# Variants of a minibinder against a YbaB/EbfC family protein

The target is a YbaB/EbfC family nucleoid-associated protein from Phycisphaerae.

Target sequence: MFDSLKAAGALAGLMKNKEGLKAAGERVRAKLADLRATGQSGGGAVRVTVDGQMKVLEVKLDPALGKHLFAEEGMAELAGNLIAEAVNDALRQSQMMAQRELAREAEAMGLPDMPGLDKLMGG

Starting binder sequence: SSNMTPKERKELAAVSKAKLHLLILQAISEGPFDEKAFQRLAAKPAVQRIMAEYGFDEKSLRRAAAEVLEGAKDWTQEEMKEVLDAWV

Folding the sequences together gives this model.
């Protein structure tokens, strides 16, 4: 009962501050755009950098690997698979970093506890 | 689950709470928030995952939706979209 009344009041107060919510979102977007996550495949032969907004910024191929990957048709498929693997590795890392930034902002905004969610966190 | 520290688990819960607020606000911004709108919200995969992970039942979701609706009652749909756009 008391927790529900406290949560309701805090939530209603937050929703009244639409400029604060907008500013918080803009801060998160800016932080995510500045994040860099690097994924790899082929033992580092392919390296991919993405930002926190999941934009692929750069794909680097080891020159030694590049000499041979495109020499034959079957090698082109292998190169494509390695690139996809490195992209997915970079995206996985970026998702974790973005989650941390979102959590920091959510805590800074003082979002109220929600019944159920807080109990399952178990402290 | 076994790979997460207590701190990481708390961080995930905070993100889930923030995400749920934004998903509810988005549903409210799309038109009148009637029973059909609520059922669409409840059916979203992201909402279903939060409910299953945290034992957050439909009654609790209705309460959370009512709280967001009250908090945003004086907002225009354009203002709601501006806030939502800031979080994309």
């Amino acid at each position: 009962m008391f927790d529900s009344l406290k949560a309701a009041g805090a939530l209603a107060g937050l929703m009244k501050n639409k400029e604060g919510l907008k500013a918080a979102g803009e801060r998160v977007r800016a932080k995510l755009a500045d994040l860099r996550a690097t994924g790899q495949s082929g033992g580092g032969a392919v390296r991919v950098t993405v930002d926190g907004q999941m934009k692929v910024l750069e794909v680097k191929l080891d020159p030694a690997l590049g000499k041979h990957l495109f020499a034959e048709e079957g090698m082109a498929e292998l190169a494509g698979n390695l690139i996809a693997e490195a992209v997915n590795d970079a995206l996985r890392q970026s998702q974790m970093m973005a989650q941390r930034e979102l959590a920091r902002e959510a805590e800074a905004m003082g979002l109220p506890d929600m019944p159920g969610l807080d109990k399952l966190m178990g402290g | 689950s076994s790979n997460m520290t207590p701190k990481e688990r708390k961080e995930l819960a905070a993100v889930s709470k923030a995400k749920l607020h934004l998903l509810i606000l988005q549903a409210i911004s799309e038109g009148p928030f009637d029973e059909k709108a609520f059922q669409r919200l409840a059916a979203k995969p992201a909402v279903q995952r939060i409910m299953a992970e945290y034992g957050f039942d439909e009654k609790s979701l209705r309460r959370a939706a009512a709280e967001v609706l009250e908090g945003a009652k004086d907002w225009t749909q354009e203002e709601m979209k501006e806030v939502l756009d800031a979080w994309v």

Every structure and binding outcome described here is predicted by computation, and none is measured.

Round 1. The starting binder, the first working design, receives p.Glu67Ala + p.Trp87Val. Glu67 in helix 4 has no stable target contact, while Trp87 in helix 5 hydrogen-bonds to the target's Leu21 backbone and lies against its Ala24, Gly25, Val28, Leu102 and Met109. The variant is predicted to bind worse and is dropped. It cannot be placed reliably on the target, plausibly because valine supplies neither the indole's broad surface nor its hydrogen bond.

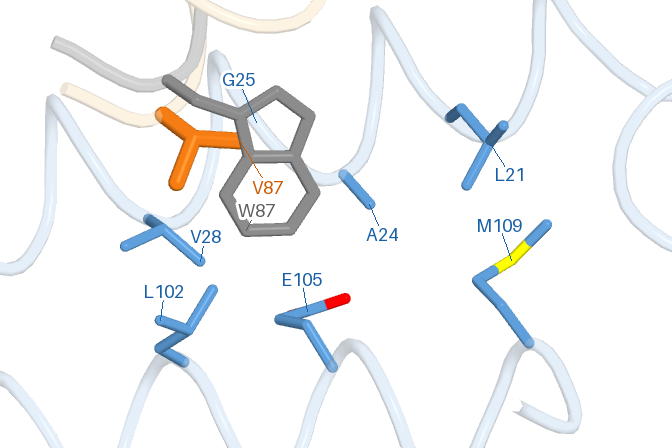
The p.Trp87Val site with target Leu21, Val28, Leu102 and Met109; close-ups show the old side chain in gray, the new in orange and target residues in blue. In every panel, a dashed line is a polar contact in that particular model; the text follows the consensus of the predictions, so the two can differ.

Round 2. Here p.His21Ala + p.Ala86Phe + p.Trp87Val alters the same tryptophan, its neighbor Ala86, which meets target Lys22 and Gly25, and His21 in helix 1, which meets target Met114. The combination comes out behind in the prediction and is discarded. Again no dependable binding mode emerges. Losing Trp87 is the shared suspect, although neither round isolates it.

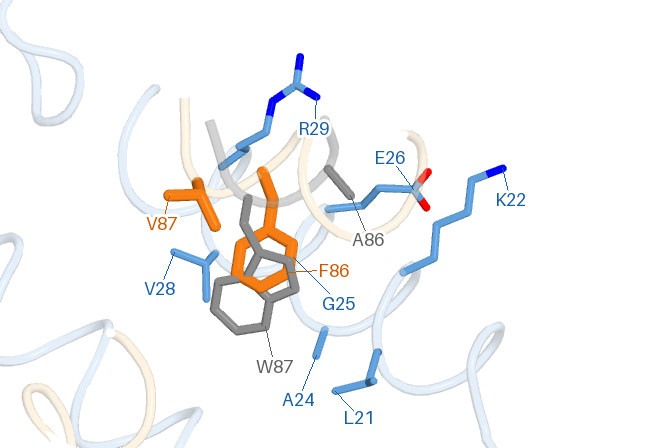
The p.Trp87Val and p.Ala86Phe changes, overlaid on the earlier pose, near target Leu21, Lys22 and Gly25.

Round 3. In p.Gly71Asp + p.Trp75Phe, the helix 4 glycine grazes target Met15, and the loop tryptophan covers target Met15, Lys18 and Leu21. The pair is expected to reduce affinity and is not kept. Its placement is uncertain; a smaller ring or a charge beside the methionine could be responsible.

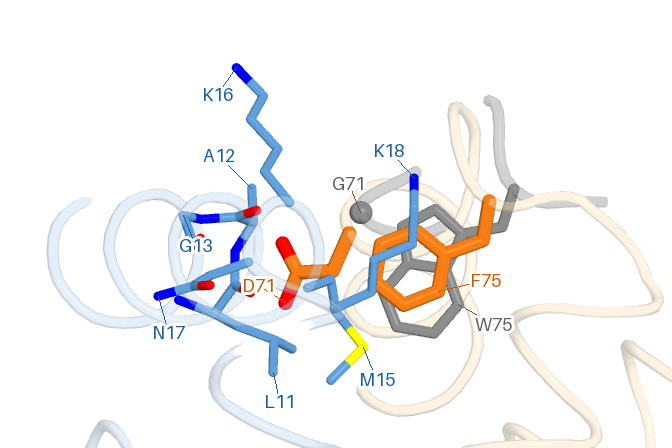
The p.Trp75Phe and p.Gly71Asp changes, overlaid on the earlier pose, near target Met15 and Lys18.

Round 4. The change p.Lys17Ala replaces a helix 1 lysine that forms a salt bridge with target Asp113 and touches target Met114 and Leu117. Predicted binding is about the same, and the working design stands. The binder shifts, with Ala17 retaining only target Met114, so the salt bridge appears dispensable.

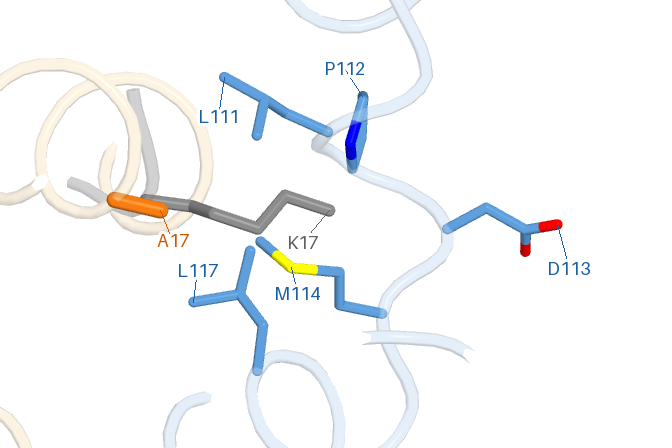
The p.Lys17Ala site with target Asp113, Met114 and Leu117.

Round 5. The pair p.Val15Trp + p.Trp75Met alters the helix 1 contact with target Gln99, Leu102 and Ala103 and the loop contact with target Met15, Lys18 and Leu21. It is computed to be unfavorable and is dropped. No reliable complex results. Crowding at binder position 15 is possible, as is a cost of losing Trp75.

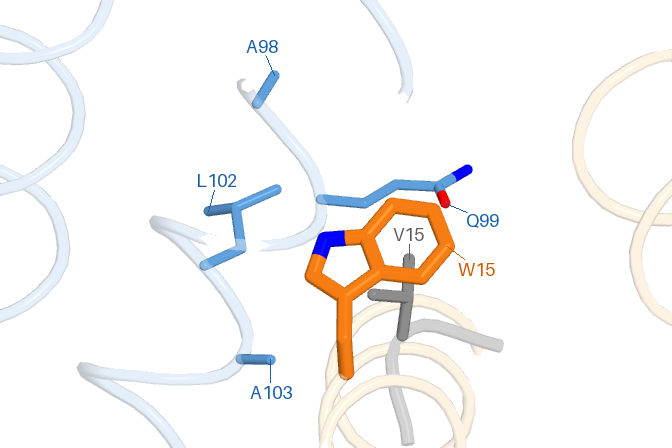
The p.Val15Trp site with target Gln99, Leu102 and Ala103.

Round 6. The change p.Ala18Leu replaces a helix 1 alanine in faint contact with target Ala106 and Leu111. The variant is predicted to bind far better and becomes the working design. Leu18 sits against target Ala106, Met109 and Leu111, and binder Phe56 gains target Met114. The longer side chain probably fills a hydrophobic space that alanine leaves open.

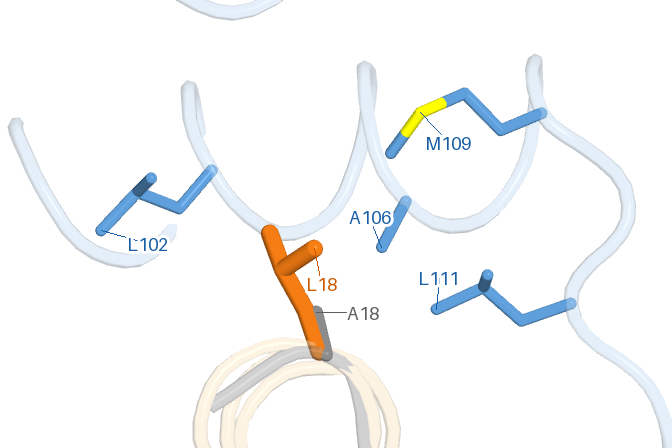
The p.Ala18Leu site with target Ala106, Met109 and Leu111.

Round 7. Next is p.Tyr54Leu + p.Glu67Val + p.Ala86Leu. Tyr54 in helix 3 touches target Leu117 and Leu120, Glu67 now touches target Ala8 and Leu11, and Ala86 faces target Lys22 and Gly25. The set comes out far behind in the prediction and is rejected. Leu54 keeps only target Leu117, Val67 keeps only target Leu11, and Leu86 trades target Gly25 for Glu26. Thinner packing may contribute, but no single change can be blamed.

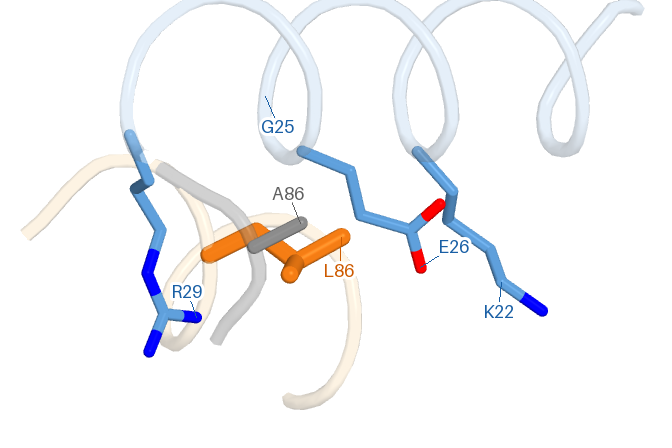
The p.Ala86Leu site with target Lys22, Gly25 and Glu26.

Round 8. In p.Glu11Tyr + p.Tyr54Ala + p.Val88Ser, Glu11 of helix 1 starts against target Arg100 and Ala103, Tyr54 against target Leu117 and Leu120, and terminal Val88 with its backbone hydrogen-bonded to target Arg29. Expected affinity hardly moves, and the set is not adopted. Tyr11 keeps target Ala103, while Ala54 and Ser88 make only glancing contacts. The lost interactions seem minor, unless the changes offset one another.

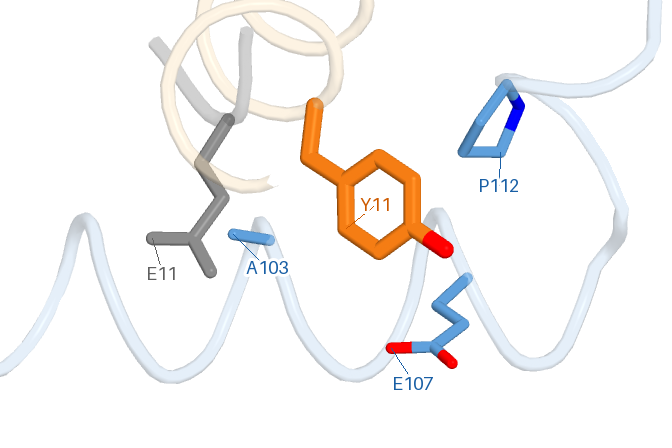
The p.Glu11Tyr site, with the old binder overlaid on the new pose, near target Ala103, Glu107 and Pro112.

Round 9. The change p.Lys17Leu replaces a lysine that now touches the target's Leu111 and Leu117, hydrogen-bonds to its Pro112 backbone and pairs with its Asp118. The result is computed to be neutral, so Lys17 stays. In a shifted pose, Leu17 meets target Phe2, Leu11 and Met114. New hydrophobic contacts may roughly balance the interactions given up.

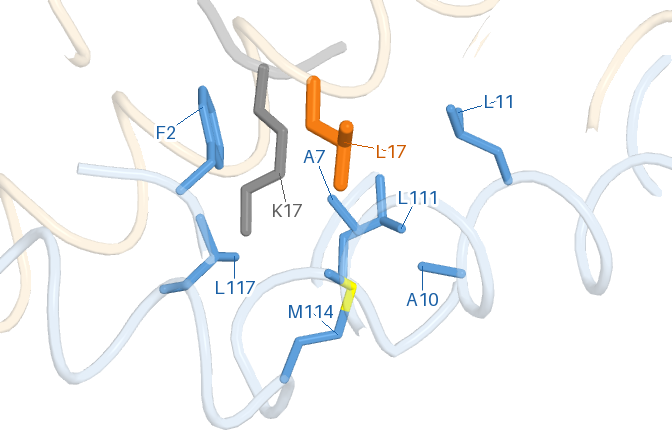
The p.Lys17Leu site with target Phe2, Leu11 and Met114.

Round 10. The pair p.Glu67Gly + p.Ala86Leu alters the helix 4 contact with target Ala8 and Leu11 and the helix 5 contact with target Lys22 and Gly25. Predicted binding is worse, and neither change is kept. Gly67 has no lasting contact, whereas Leu86 extends to target Glu26 and Arg29. Leucine may be too bulky where two helices approach closely, though the glycine could also contribute.

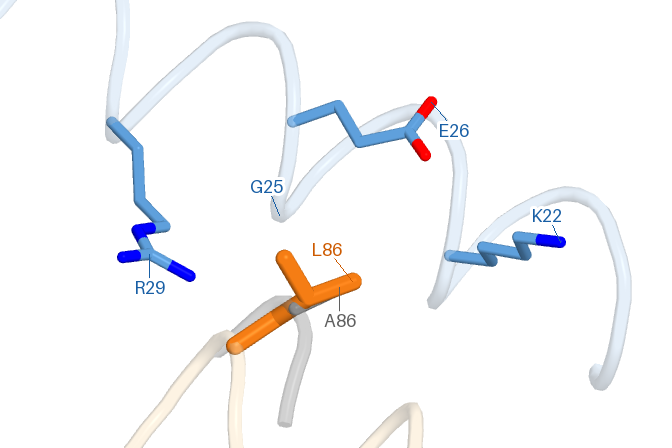
The p.Ala86Leu site with target Lys22, Gly25, Glu26 and Arg29.

Round 11. The change p.Trp87Tyr exchanges the ring that hydrogen-bonds to the target's Leu21 backbone and covers its Leu21, Ala24, Gly25, Val28 and Met109. The variant comes out about level in the prediction, and Trp87 remains. Tyr87 hydrogen-bonds to the target backbone at Leu21 and Gly25 and touches both residues and Met109. An aromatic hydrogen-bond donor therefore seems sufficient here.

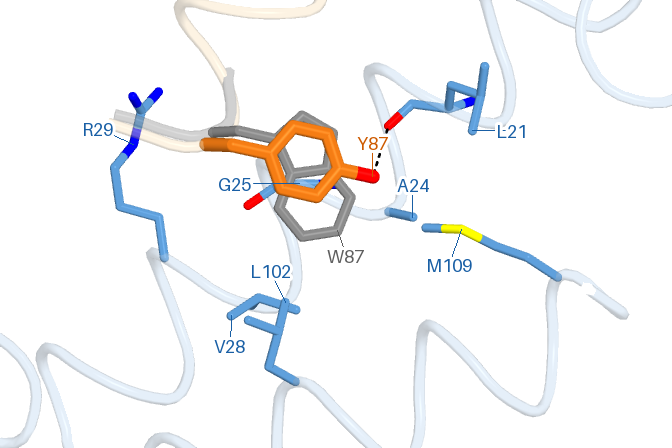
The p.Trp87Tyr site with target Leu21, Gly25 and Met109.

Round 12. In p.His21Gly + p.Val88Asn, the histidine rests on target Leu11 and Met114, and the valine backbone hydrogen-bonds to target Arg29. The pair is expected to enhance affinity and joins the working design. Both new residues only brush the target, but the binder shifts, bringing Lys17 to target Leu11, Leu25 to target Met15 and Glu67 to target Ala12. Removing the histidine ring may let the binder settle against this target helix, although that change is not tested alone.

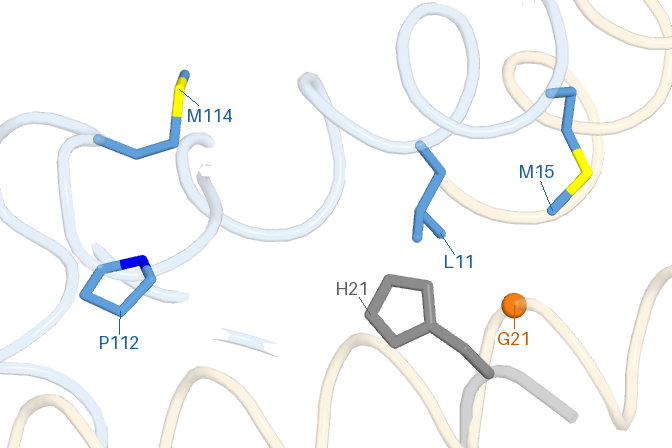
The p.His21Gly site with target Leu11, Met15 and Met114.

Round 13. The set p.Leu18Ile + p.Gly55Tyr + p.Val68Phe alters Leu18, now on target Met109, a loop glycine without stable contact, and Val68 of helix 4, on target Leu11 and Met15. It is computed to be unfavorable and is dropped. The pose moves: Ile18 meets target Ala106 and Leu111 instead, and neither new ring finds a steady partner. Losing the Val68 packing is one plausible cause.

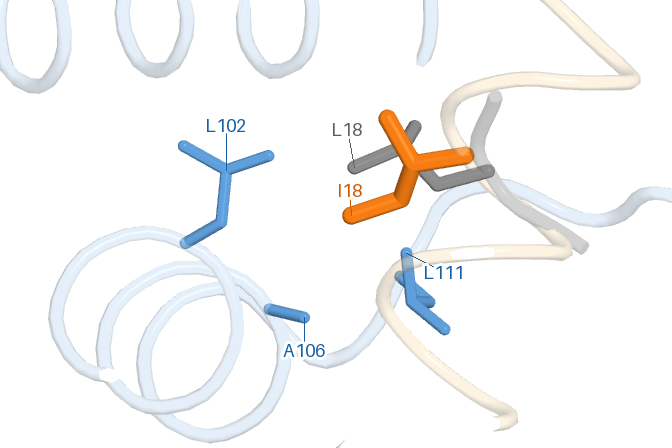
The p.Leu18Ile site, with the old binder overlaid on the new pose, near target Leu102, Ala106 and Leu111.

Round 14. Next is p.Ala64Leu + p.Val83Trp + p.Asp85Glu. Ala64 in helix 4 grazes target Leu11; in helix 5, Val83 touches target Leu21 and Lys22, and the Asp85 backbone hydrogen-bonds to target Arg29. The variant is predicted to bind far worse and is rejected. These contacts persist and do not explain the drop. Elsewhere, Lys17 loses target Leu11 and Leu111 and Leu18 loses target Met109, suggesting that added bulk unseats helix 1.

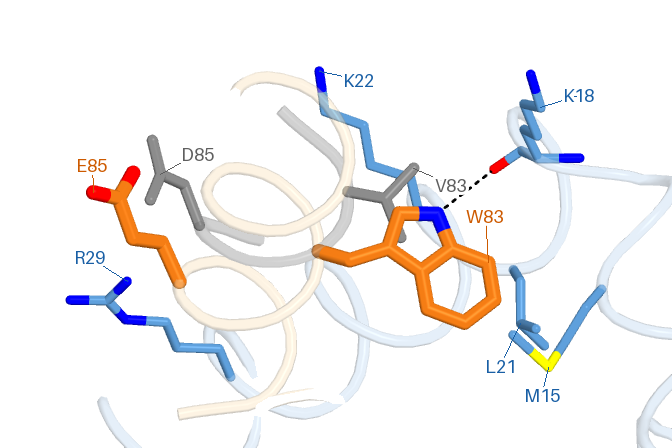
The p.Val83Trp and p.Asp85Glu sites with target Leu21, Lys22 and Arg29.

Round 15. In p.Ala13Glu + p.Lys17Leu + p.Glu67Gly, Ala13 of helix 1 skims target Leu117, Lys17 touches target Ala7, Leu11 and Leu111, and Glu67 touches target Ala8, Gly9 and Ala12. The set comes out ahead in the prediction and is carried forward. Glu13 and Leu17 both meet target Phe2 and Pro112, Leu17 also meets target Ala7 and Leu111, and Gly67 makes little contact. Binder Ser16, Tyr54 and Phe56 gather around target Phe2 too, so burial of that ring may explain the gain. Since Leu17 alone is neutral in round 9, any benefit from it probably depends on its surroundings.

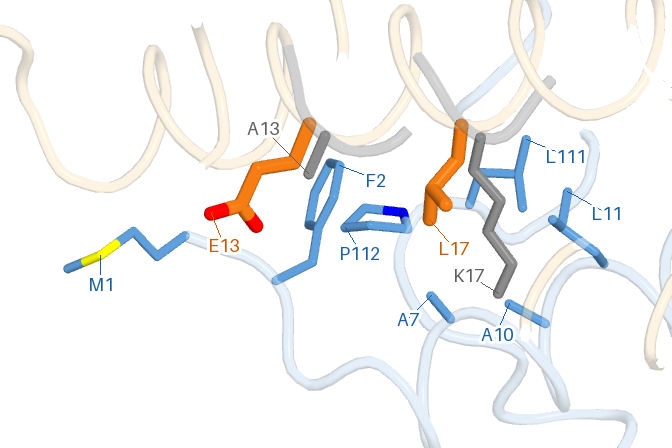
The p.Lys17Leu and p.Ala13Glu sites with target Phe2, Ala7, Leu111 and Pro112.

Round 16. The set p.Ala14Met + p.Leu25Asn + p.Tyr54Trp alters two helix 1 residues, Ala14 on target Leu111 and Pro112 and Leu25 on target Met15, along with Tyr54 on target Phe2. It is expected to reduce affinity and is not kept. Each replacement retains its partners, and Trp54 adds a backbone hydrogen bond to target Phe2. However, Glu13 and Leu17 lose target Pro112 and Ser16 loses target Phe2, perhaps because larger side chains loosen this cluster.

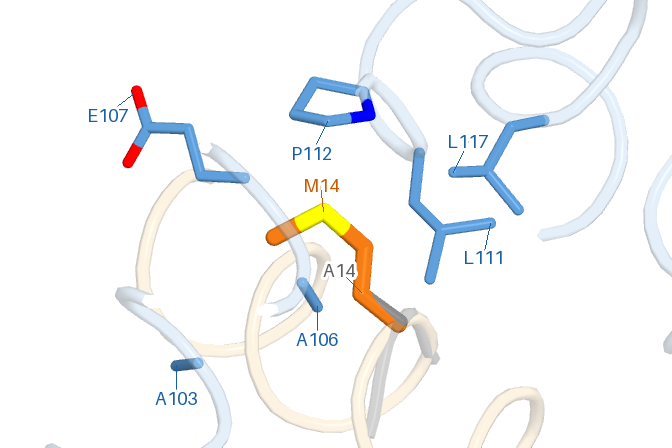
The p.Ala14Met site with target Ala106, Leu111 and Pro112.

Round 17. In p.Glu13Gln + p.Leu17Lys + p.Lys19Leu, all in helix 1, Glu13 and Leu17 share target Phe2 and Pro112, while Lys19 brushes target Gln99 and Leu102. The prediction puts the variant behind, and it is dropped. Gln13 and Lys17 no longer engage target Phe2, and Leu19 has no stable partner. Lys17 instead hydrogen-bonds to the target's Leu111 backbone and touches its Met114, apparently a poor exchange for covering the phenyl ring.

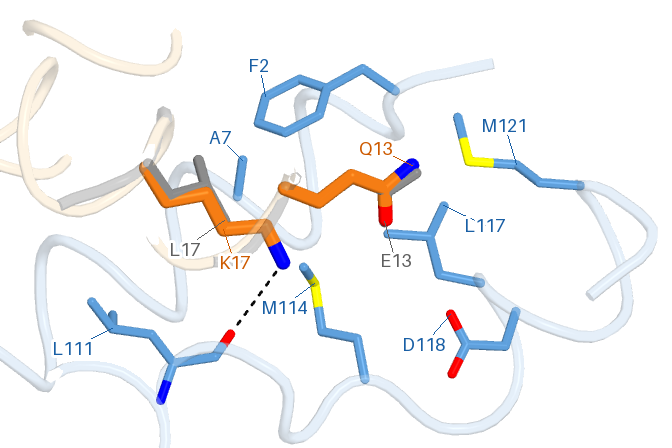
The p.Leu17Lys and p.Glu13Gln sites with target Phe2, Leu111, Met114 and Leu117.

Round 18. The set p.Ala64Thr + p.Ala72Trp + p.Ala86Ser replaces three alanines. In helix 4, Ala64 grazes target Ala8 and Leu11 and Ala72 rests on target Met15, while Ala86 faces target Lys22 and Gly25. The variant is predicted to bind worse and is discarded. Thr64 and Trp72 make only light contact, and Ser86 adds a hydrogen bond to the target's Lys22 backbone. Poorer packing at target Met15 may outweigh that bond.

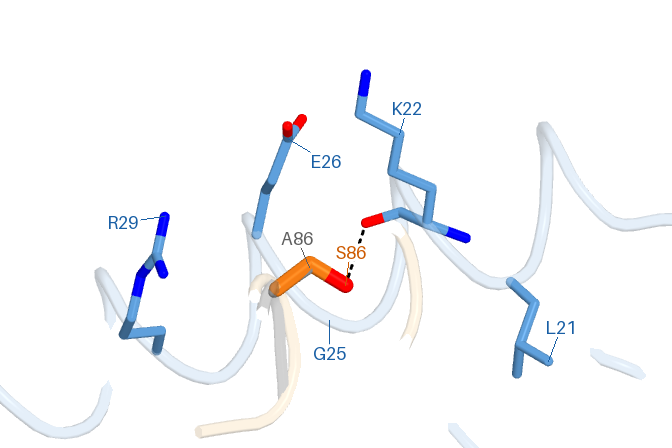
The p.Ala86Ser site with target Lys22 and Gly25.

The best design overall is that of round 15, carrying p.Ala13Glu + p.Lys17Leu + p.Ala18Leu + p.His21Gly + p.Glu67Gly + p.Val88Asn. It is predicted to bind far better than the start, and its interface is modelled with confidence.

Final binder sequence: SSNMTPKERKELEAVSLLKLGLLILQAISEGPFDEKAFQRLAAKPAVQRIMAEYGFDEKSLRRAAAGVLEGAKDWTQEEMKEVLDAWN

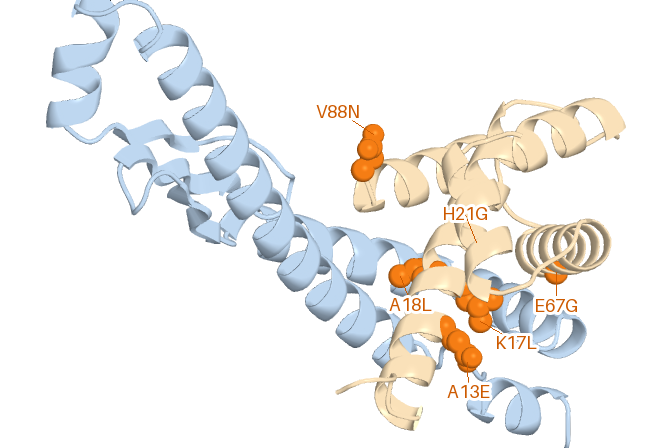
The final complex, with the target pale blue, the binder pale orange and side chains that differ from the start as orange spheres.

The predictions favor closely fitted hydrophobic side chains along binder helix 1. The clearest case is Leu18, against target Ala106 and Met109, the only change that improves predicted binding when tested alone. Combined changes support Leu17 with Glu13 around target Phe2 and Pro112, and glycine at binder position 21. Binder Val15 covers target Leu102 and Ala103, while binder Leu25, Val68, Ala72 and Trp75 provide a nonpolar surface for target Met15. In helix 5, position 87 suits an aromatic hydrogen-bond donor, tryptophan or tyrosine, directed at the target's Leu21 backbone. Binder Glu79 and Glu82 pair with target Lys18 and Lys22, though their contribution is untested.

The predictions disfavor variants that shrink Trp87 to valine, replace Trp75, or enlarge the small residues at binder positions 14, 15, 64, 68, 72, 83 and 86. These cautions come from combined changes, so each is tentative. Overall, they favor filling open hydrophobic space and keeping the aromatic anchors, without adding bulk where the surfaces already meet.